# Fitting a helical minibinder to a bacterial DNA repair methyltransferase

The target was a bacterial methylated-DNA--[protein]-cysteine S-methyltransferase, an enzyme that repairs DNA by moving a methyl group from a damaged base onto one of its own cysteines.

Target sequence: MFAYSKINSSFGDVYAVAKSGVLCKLIIGTQNFKNFKKKNTELKLVSANKSVPVTDELKSYFGGRLKKFSSKLNITSGTDFQKSVWKQLLKIPFGKVVTYKDIAKQIGKPHSYRAVGNAVGANPIPIVIPCHRVVSTIGIGGYSYGINYKVQLLKHEGIDYKNRFIN

The site combined helical surfaces with neighbouring loops, one of them rich in glycine. The binder had 87 residues, with two helices joined by a loop.

Starting binder: MDDFKEFLDEEMILIIEHIIKTFKELEEVIERRKKSGDKDKKSDEDREKIEELIEDLEEYFMVLKDIIVELKKLDEEEKKKKKKKKQ

This is the structural model for those sequences.
Amino acid sequence: MFAYSKINSSFGDVYAVAKSGVLCKLIIGTQNFKNFKKKNTELKLVSANKSVPVTDELKSYFGGRLKKFSSKLNITSGTDFQKSVWKQLLKIPFGKVVTYKDIAKQIGKPHSYRAVGNAVGANPIPIVIPCHRVVSTIGIGGYSYGINYKVQLLKHEGIDYKNRFIN
Amino acid sequence: MDDFKEFLDEEMILIIEHIIKTFKELEEVIERRKKSGDKDKKSDEDREKIEELIEDLEEYFMVLKDIIVELKKLDEEEKKKKKKKKQ
Repeated sequence: MFAYSKINSSFGDVYAVAKSGVLCKLIIGTQNFKNFKKKNTELKLVSANKSVPVTDELKSYFGGRLKKFSSKLNITSGTDFQKSVWKQLLKIPFGKVVTYKDIAKQIGKPHSYRAVGNAVGANPIPIVIPCHRVVSTIGIGGYSYGINYKVQLLKHEGIDYKNRFIN
Repeated sequence: MDDFKEFLDEEMILIIEHIIKTFKELEEVIERRKKSGDKDKKSDEDREKIEELIEDLEEYFMVLKDIIVELKKLDEEEKKKKKKKKQ
């Protein structure tokens, strides 16, 4: 069964979606969540009176008290390539960044920048799988939910977007 | 709003400067390769350098494209706000 919980934050609302109590998707923004529900009516999402397990961790993360998520994740729907990328993202600590180049090298495909970028952007569980911590060697790079949101997440983690990404 | 657009504009300028520098480096490596004889080891090093520079360019264009997409979204949001105000 699929359940969801809404988490309010100063960066906007976040919706955690779980299957049988295991986090499988995180959606940033109420309009994005409404669109997700419209496209996925077969899931029959129900609002949880009790929090989805990750909800407390997300509240703590946005409150500045949590730096590492321990909730179990269900990412079985991704391709093998996507999963290899997402597993590397999970290794990036709070307050640190790596480049797309670093990820490509770590998965043994150093010439796969375009494919790595696509896989980072296809991350089903942003924030918890920290795709916002992947940047270009010369700038902040893109983000599926907008560069402004990436800037805010990085600033929350102690990384000033004005001068930190290029040198 | 205006601060974020200015940030994106500054990022684009910086990326363009890196693109220009990288194309100049690429030209230099290709000219060096054409001038130097057929030394296998030197040729391999130049080939690897060319590949690195091409990969750098791919990254720079990817970042530039992401910024342009973001700017287009901001422009569309401003136009929608203007239309709603007139109605």

Residues numbered 100 or above belong to the target, and all lower numbers to the binder. Every structure and outcome here was computed, and none was measured. Each mutant was built from the baseline, the best design up to that point, and compared with it. The starting design had no reliably predicted placement on the target.

## F4M

The first mutant replaced Phe4, near the start of helix 1, with a flexible methionine. Computed binding stayed about level, and the baseline was kept. Neither design could be placed reliably, so no contacts could be compared.

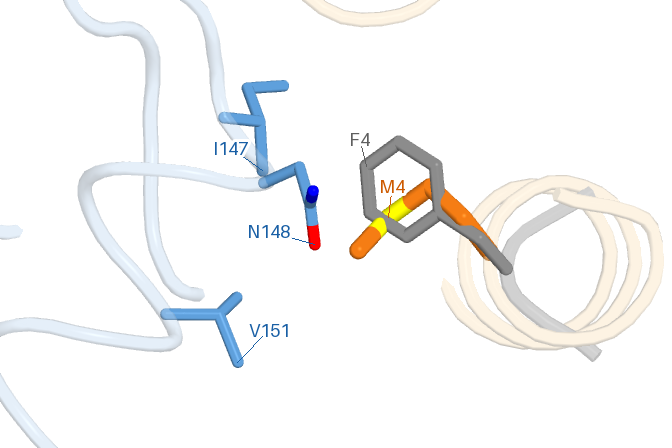
F4M beside target Ile147, Asn148 and Val151, with the old side chain in gray, the new one in orange and target residues in blue. Here and below, any dashes link polar atoms that lie close in one sampled model; some don't hold up in repeat predictions, and the text doesn't count them.

## F4I

The same phenylalanine, still without defined partners, became a branched isoleucine. This was expected to make little difference and was not retained. The binder's position remained uncertain.

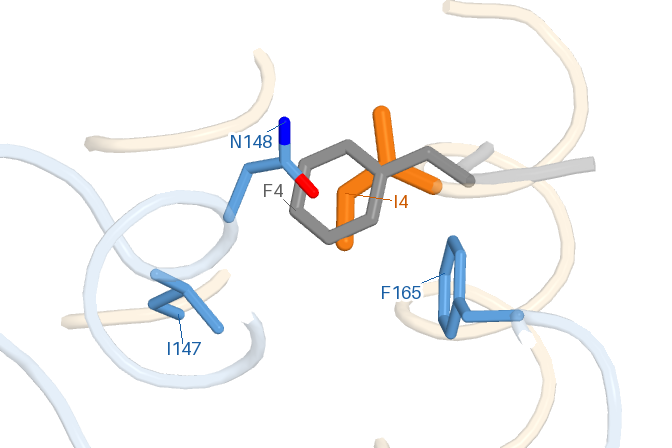
F4I with target Ile147, Asn148 and Phe165.

## L14K + I67A

Leu14 in helix 1 became lysine, and Ile67 in helix 2 became alanine. Neither had an assignable contact beforehand. Computed binding went up, making this the baseline.

The binder now took a defined position, with Lys14 against target Ile166 and Ala67 grazing Ile147. A more polar side chain at 14 or less bulk at 67 may have let the helices settle, but the replacements were not tested separately.

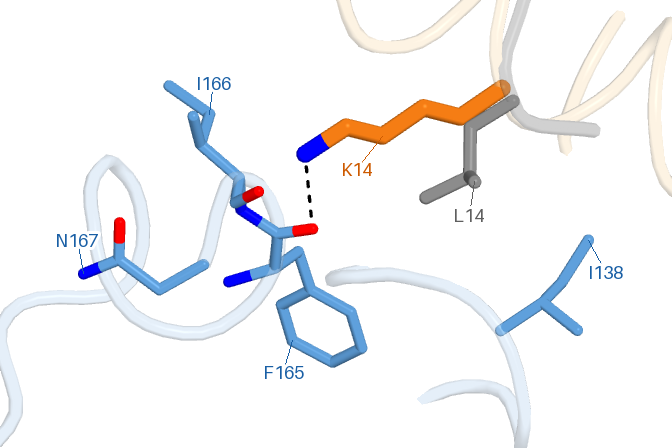
L14K with target Ile138, Phe165, Ile166 and Asn167.

## E59I

Glu59, in helix 2, lay against target Tyr113, Ser136 and Thr137 and hydrogen-bonded to the last two, including the Thr137 backbone. Replacing it with isoleucine was expected to hurt, and the mutant was dropped. Its placement became unreliable, plausibly because isoleucine could not supply the hydrogen bonds that held this arrangement.

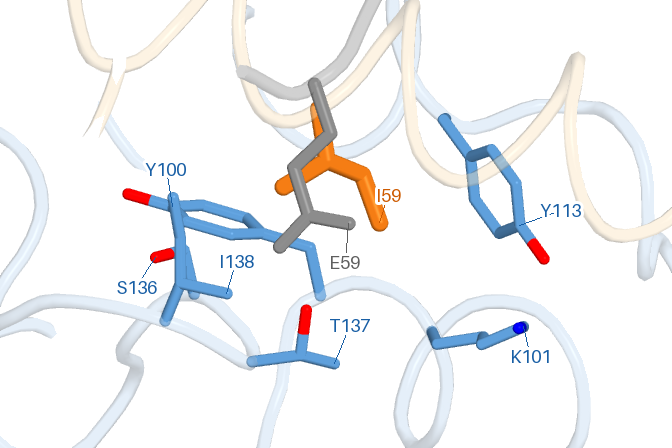
E59I among target Tyr100, Tyr113, Ser136 and Thr137.

## E59Y

Tyrosine was then put in place of Glu59 and its bonds to Ser136 and Thr137. Computed binding went down, leaving the baseline unchanged. No dependable complex emerged. Tyrosine can hydrogen-bond, but its large ring probably could not reproduce the geometry of the carboxylate.

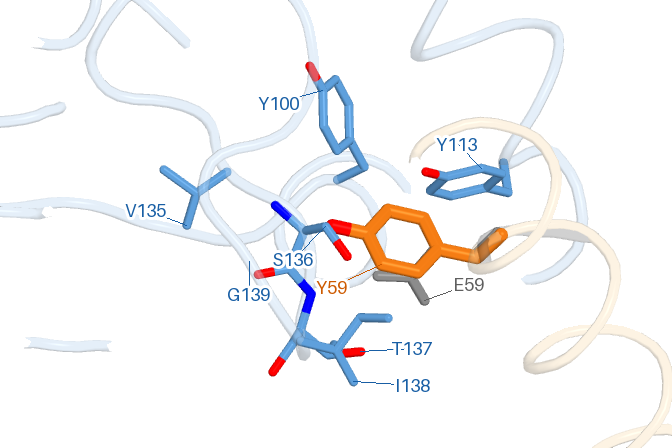
E59Y laid onto the earlier design's pose, near target Tyr113, Ser136 and Thr137.

## F7Y + E70T

Phe7, in helix 1, rested on target Val151 and Lys162. Glu70, in helix 2, met Gly146 and Ile147 and bonded to the backbone of Ile147 and Asn148. Their replacement by tyrosine and threonine was expected to hurt and was not kept.

The binder lost its defined position. Either a hydroxyl in a largely nonpolar contact or the altered backbone bonding at 70 could have been responsible.

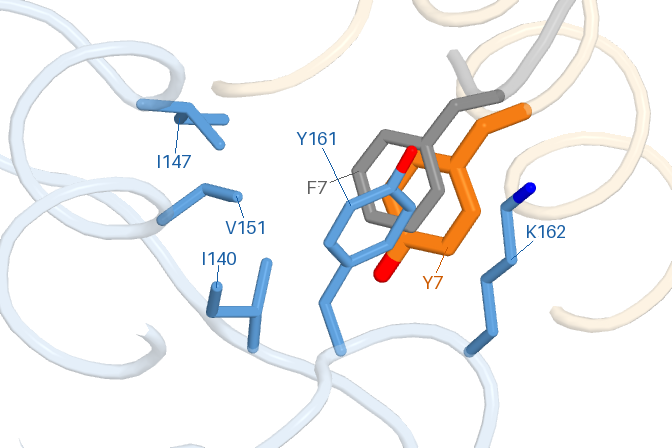
F7Y with target Ile140, Val151, Tyr161 and Lys162.

## E58A + V63H + V69K + E70D

Four replacements fell in helix 2. Glu58 formed a salt bridge with target Arg114, Val63 touched Gly141, Val69 had no consistent partner, and Glu70 held the backbone of Ile147 and Asn148. Computed binding hardly moved, and the baseline stood.

Ala58 only brushed Arg114, His63 reached Tyr100 as well as Gly141, and Lys69 remained free. Asp70 kept the bond to Ile147 but not to Asn148. The binder also moved, costing Lys14 its Ile166 contact and Glu59 part of its hold on Ser136 and Thr137. Gains and losses may have cancelled.

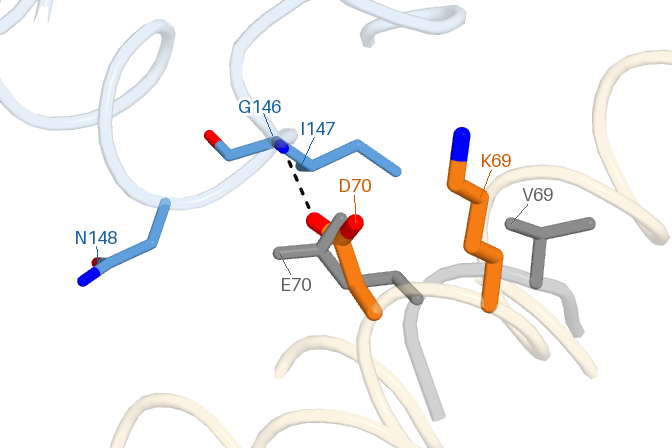
E70D and V69K, with target Gly146, Ile147 and Asn148.

## E11Y + E59P

Glu11, in helix 1, lightly touched target Gly139, Ile140 and Phe165, while Glu59 bonded to Ser136 and Thr137. With tyrosine and proline in their places, computed binding went down, and the mutant was set aside.

Its position could not be resolved. Proline removed the carboxylate and probably disturbed helix 2, although crowding by Tyr11 may also have contributed.

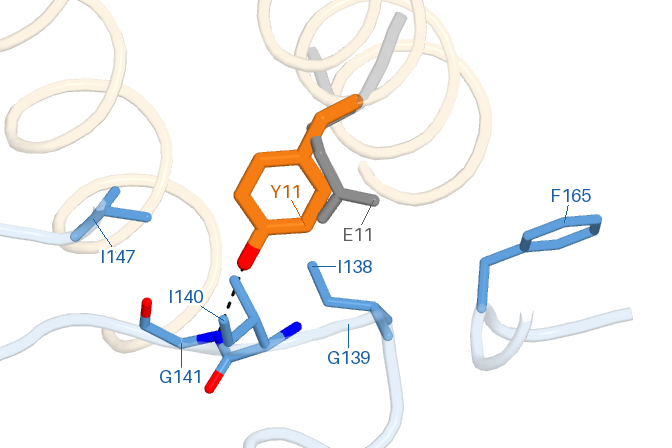
E11Y beside target Gly139, Ile140 and Phe165.

## F23S + E52D + E59L + E70S

Phe23 in helix 1 and Glu52 in helix 2 had no regular target partners, whereas Glu59 bonded to Ser136 and Thr137, and Glu70 to the backbone of Ile147 and Asn148. The combined replacements were expected to help, and all four entered the baseline.

The binder settled differently. Leu59 lay against target Tyr100, Asp52 hydrogen-bonded to His111, Ser70 kept the Ile147 backbone bond, and Ser23 made no lasting contact. In helix 1, Phe4 gained Val151, Leu8 gained Ile147, and Glu11 bonded to the Ile140 backbone. Lys14 left Ile166, and Asp66 lost a bond to Gly142.

Glutamate at 59 was therefore dispensable in this new arrangement. Leucine may have fitted where the branching of isoleucine or the bulk of tyrosine had not, but its companion replacements could equally explain the gain.

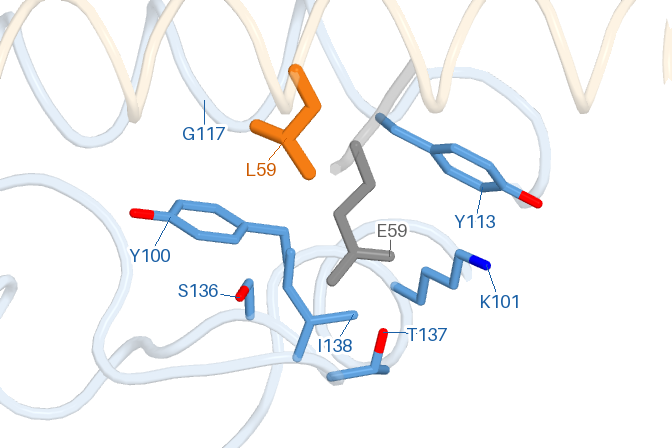
E59L among target Tyr100, Tyr113, Ser136 and Thr137.

## R33Y + D66G

Arg33, in helix 1, had no persistent target contact. Asp66, in helix 2, sat against Gly142 and bonded to the Tyr143 backbone. When they became tyrosine and glycine, computed binding fell sharply, and both were discarded.

The complex was no longer well defined. D66G was the likelier cause, since glycine removed the bonding side chain and tends to loosen helices, but it was not tested alone.

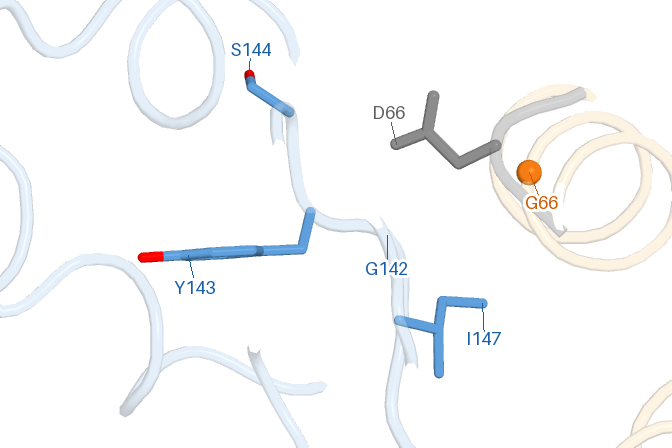
D66G beside target Gly142, Tyr143 and Ser144.

## L59A + M62I

Leu59 rested on target Tyr100, and Met62, one turn further along helix 2, covered Arg114 and Gly117. Changing them to alanine and isoleucine was expected to hurt greatly, so the baseline was retained.

No trustworthy placement remained. Both new side chains had less reach, which suggested that this patch needed nonpolar groups long enough to fill it.

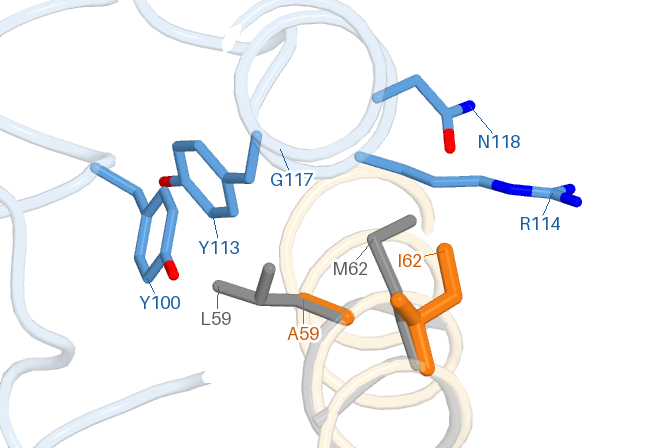
L59A and M62I laid onto the earlier design's pose, with target Tyr100, Arg114 and Gly117.

## E58Q + M62D

Glu58 formed a salt bridge with target Arg114, and Met62 lay across Arg114 and Gly117. With glutamine and aspartate in these positions, computed binding went down, and the pair was not adopted.

Gln58 still touched Arg114, and Asp62 took over the salt bridge but lacked the Gly117 contact. The relocated charge pair apparently could not make up for the lost methionine surface, though E58Q may have shared the cost.

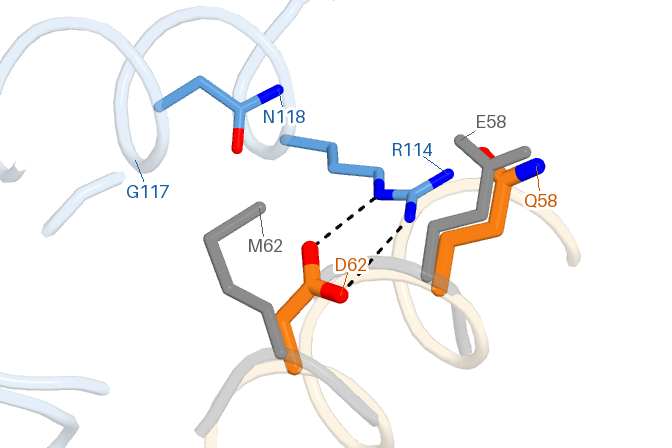
M62D and E58Q with target Arg114, Gly117 and Asn118.

## V63L

Val63, whose partner was target Gly141, was lengthened to leucine. Computed binding went up, and Leu63 joined the baseline.

It reached Tyr100 while keeping Gly141. Elsewhere, Ser70 closed against Ile147 and Phe7 lost contact with Val151. Leucine probably filled the space beside the aromatic ring better than valine. Histidine had reached the same partners without a net gain, but among other replacements and in an earlier arrangement.

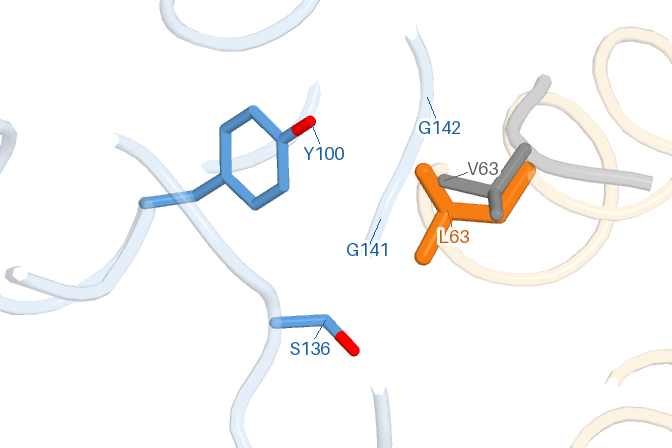
V63L with target Tyr100, Gly141 and Gly142.

## D3V + I15Y + Y60L + L74T

Ile15 in helix 1 and Tyr60 in helix 2 both leaned on target Ile138. Leu74 skimmed Asn148, and Asp3 had no stable partner. Replacing all four was expected neither to help nor to hurt, and none was carried forward.

Tyr15 kept Ile138 and added a bond to the Gly141 backbone, but Leu60 only grazed Ile138. Val3 and Thr74 were unengaged, and Phe4 lost Val151. The new bond may have been offset by looser packing.

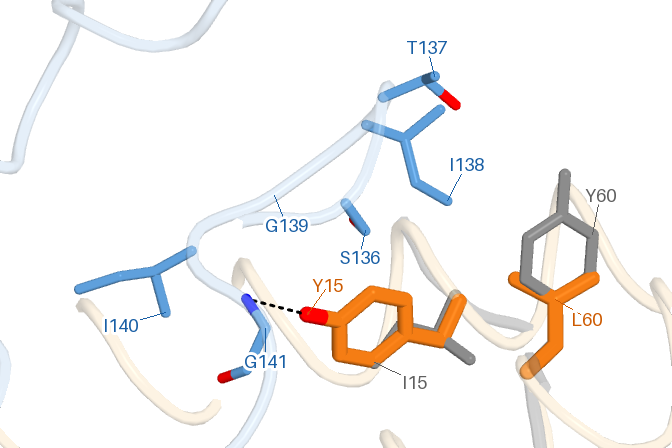
I15Y and Y60L around target Ile138 and Gly141.

## F4M + E58A

In the current baseline, Phe4 contacted target Ile147, Asn148 and Val151, while Glu58 lay against Arg114 without a clear salt bridge. Methionine and alanine at these positions were expected to help and were retained.

Met4 kept Asn148 and Val151, Ala58 still met Arg114, and Leu74 settled against Asn148. Methionine's flexibility or alanine's preference for helices might have eased the fit. Both had appeared in earlier mutants with no net effect, so any benefit seemed to depend on context.

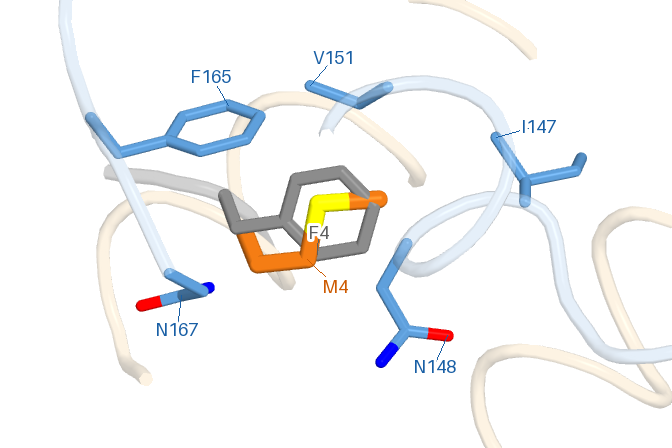
F4M with target Ile147, Asn148 and Val151.

## D3E + K73Q

Asp3 now touched target Phe165, and Lys73, in helix 2, bonded to the Ser144 backbone. Glutamate and glutamine left computed binding essentially unchanged, and the baseline stayed.

Glu3 formed a salt bridge with Lys162, while Gln73 gave up the backbone bond for faint contacts with Tyr145, Gly146 and Asn148. One polar interaction appeared to have been traded for another.

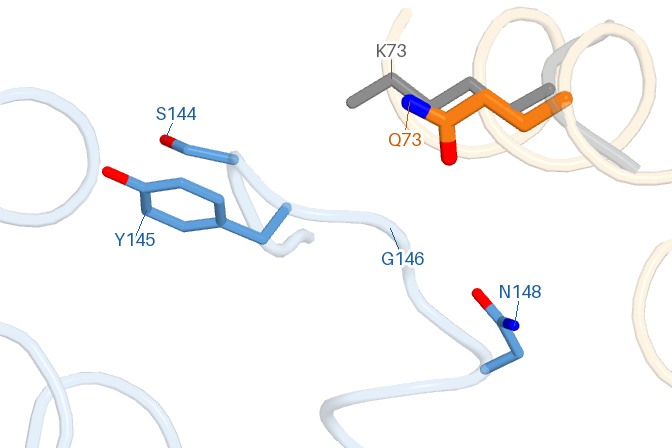
K73Q near target Ser144, Tyr145, Gly146 and Asn148.

## M12K

Met12, in helix 1, had no sustained contact with the target and was replaced by lysine. Computed binding rose, and the mutant became the baseline.

Lys12 was equally unengaged. Lys14 gained a bond to the target's Ile138 backbone, while Lys73 lost its bond to Ser144 and Leu74 left Asn148. These contacts did not clearly explain the gain, which was presumably indirect.

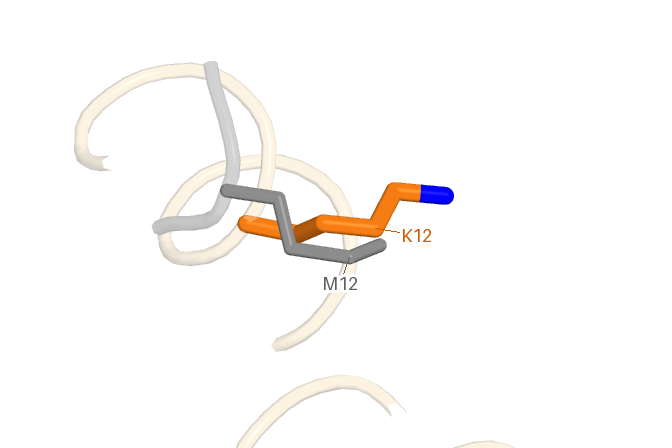
M12K, with no target residue close enough to be drawn.

## S36T + G37D

Ser36, at the end of helix 1, and Gly37, in the connecting loop, had no regular target partners. Threonine and aspartate were expected to have little effect and were not kept. Both also stayed clear of the target, consistent with a turn remote from the interface.

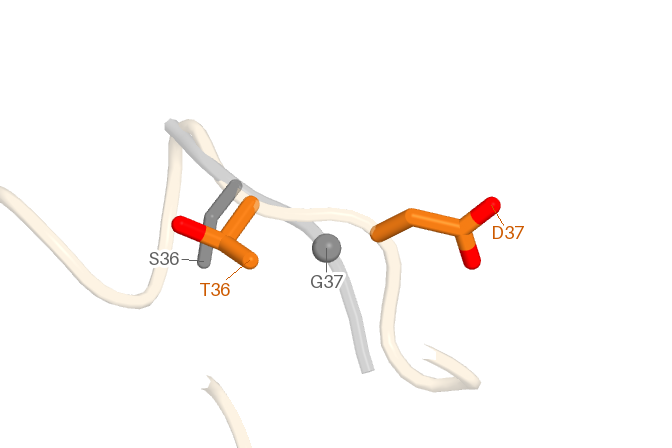
S36T and G37D, with no target residue near enough to be drawn.

## The final design and what the target favored

The best design was the M12K mutant, carrying F4M + M12K + L14K + F23S + E52D + E58A + E59L + V63L + I67A + E70S. Its computed binding was far above that of the start, and its interface was confidently predicted.

Final binder: MDDMKEFLDEEKIKIIEHIIKTSKELEEVIERRKKSGDKDKKSDEDREKIEDLIEDLALYFMLLKDAIVSLKKLDEEEKKKKKKKKQ

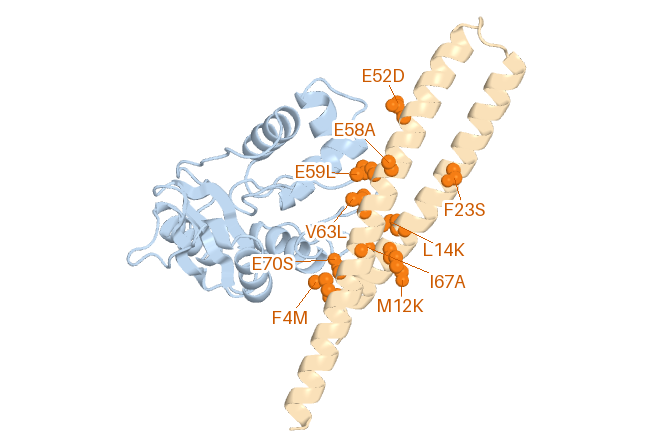
The final complex, with the target in pale blue, the binder in pale orange and side chains that differ from the start as orange spheres.

The predictions favored long nonpolar side chains in the middle of helix 2: Leu59 against target Tyr100 and Tyr113, Met62 across Arg114, Gly117 and Asn118, and Leu63 between Tyr100 and Gly141. Of these, only Leu63 had its benefit isolated. In helix 1, Met4, Phe7 and Leu8 covered the target patch formed by Ile140, Ile147, Val151 and Tyr161, while the rings of binder His18 and Tyr60 met Ile138.

Around this packing, the models favored polar side chains able to bond to the target's backbone: Glu11 to Ile140, Lys14 to Ile138, Glu55 to Tyr113 and Arg114, Asp66 to Tyr143, and Ser70 to Ile147. Other acidic residues added side-chain pairings, Glu10 with Arg164, Asp52 with His111 and Asp56 with Lys101. Alanine sufficed at 58 and 67, and lysine was preferred to methionine at 12.

The predictions disfavored mutants that shortened Leu59 or Met62, put glycine at 66 or proline at 59, or placed tyrosine at 7 or 11, although each of these came with another replacement. Isoleucine and tyrosine at 59 were each unfavorable alone in the earlier arrangement. A new salt bridge or hydrogen bond brought no predicted gain when the same mutant gave up close packing.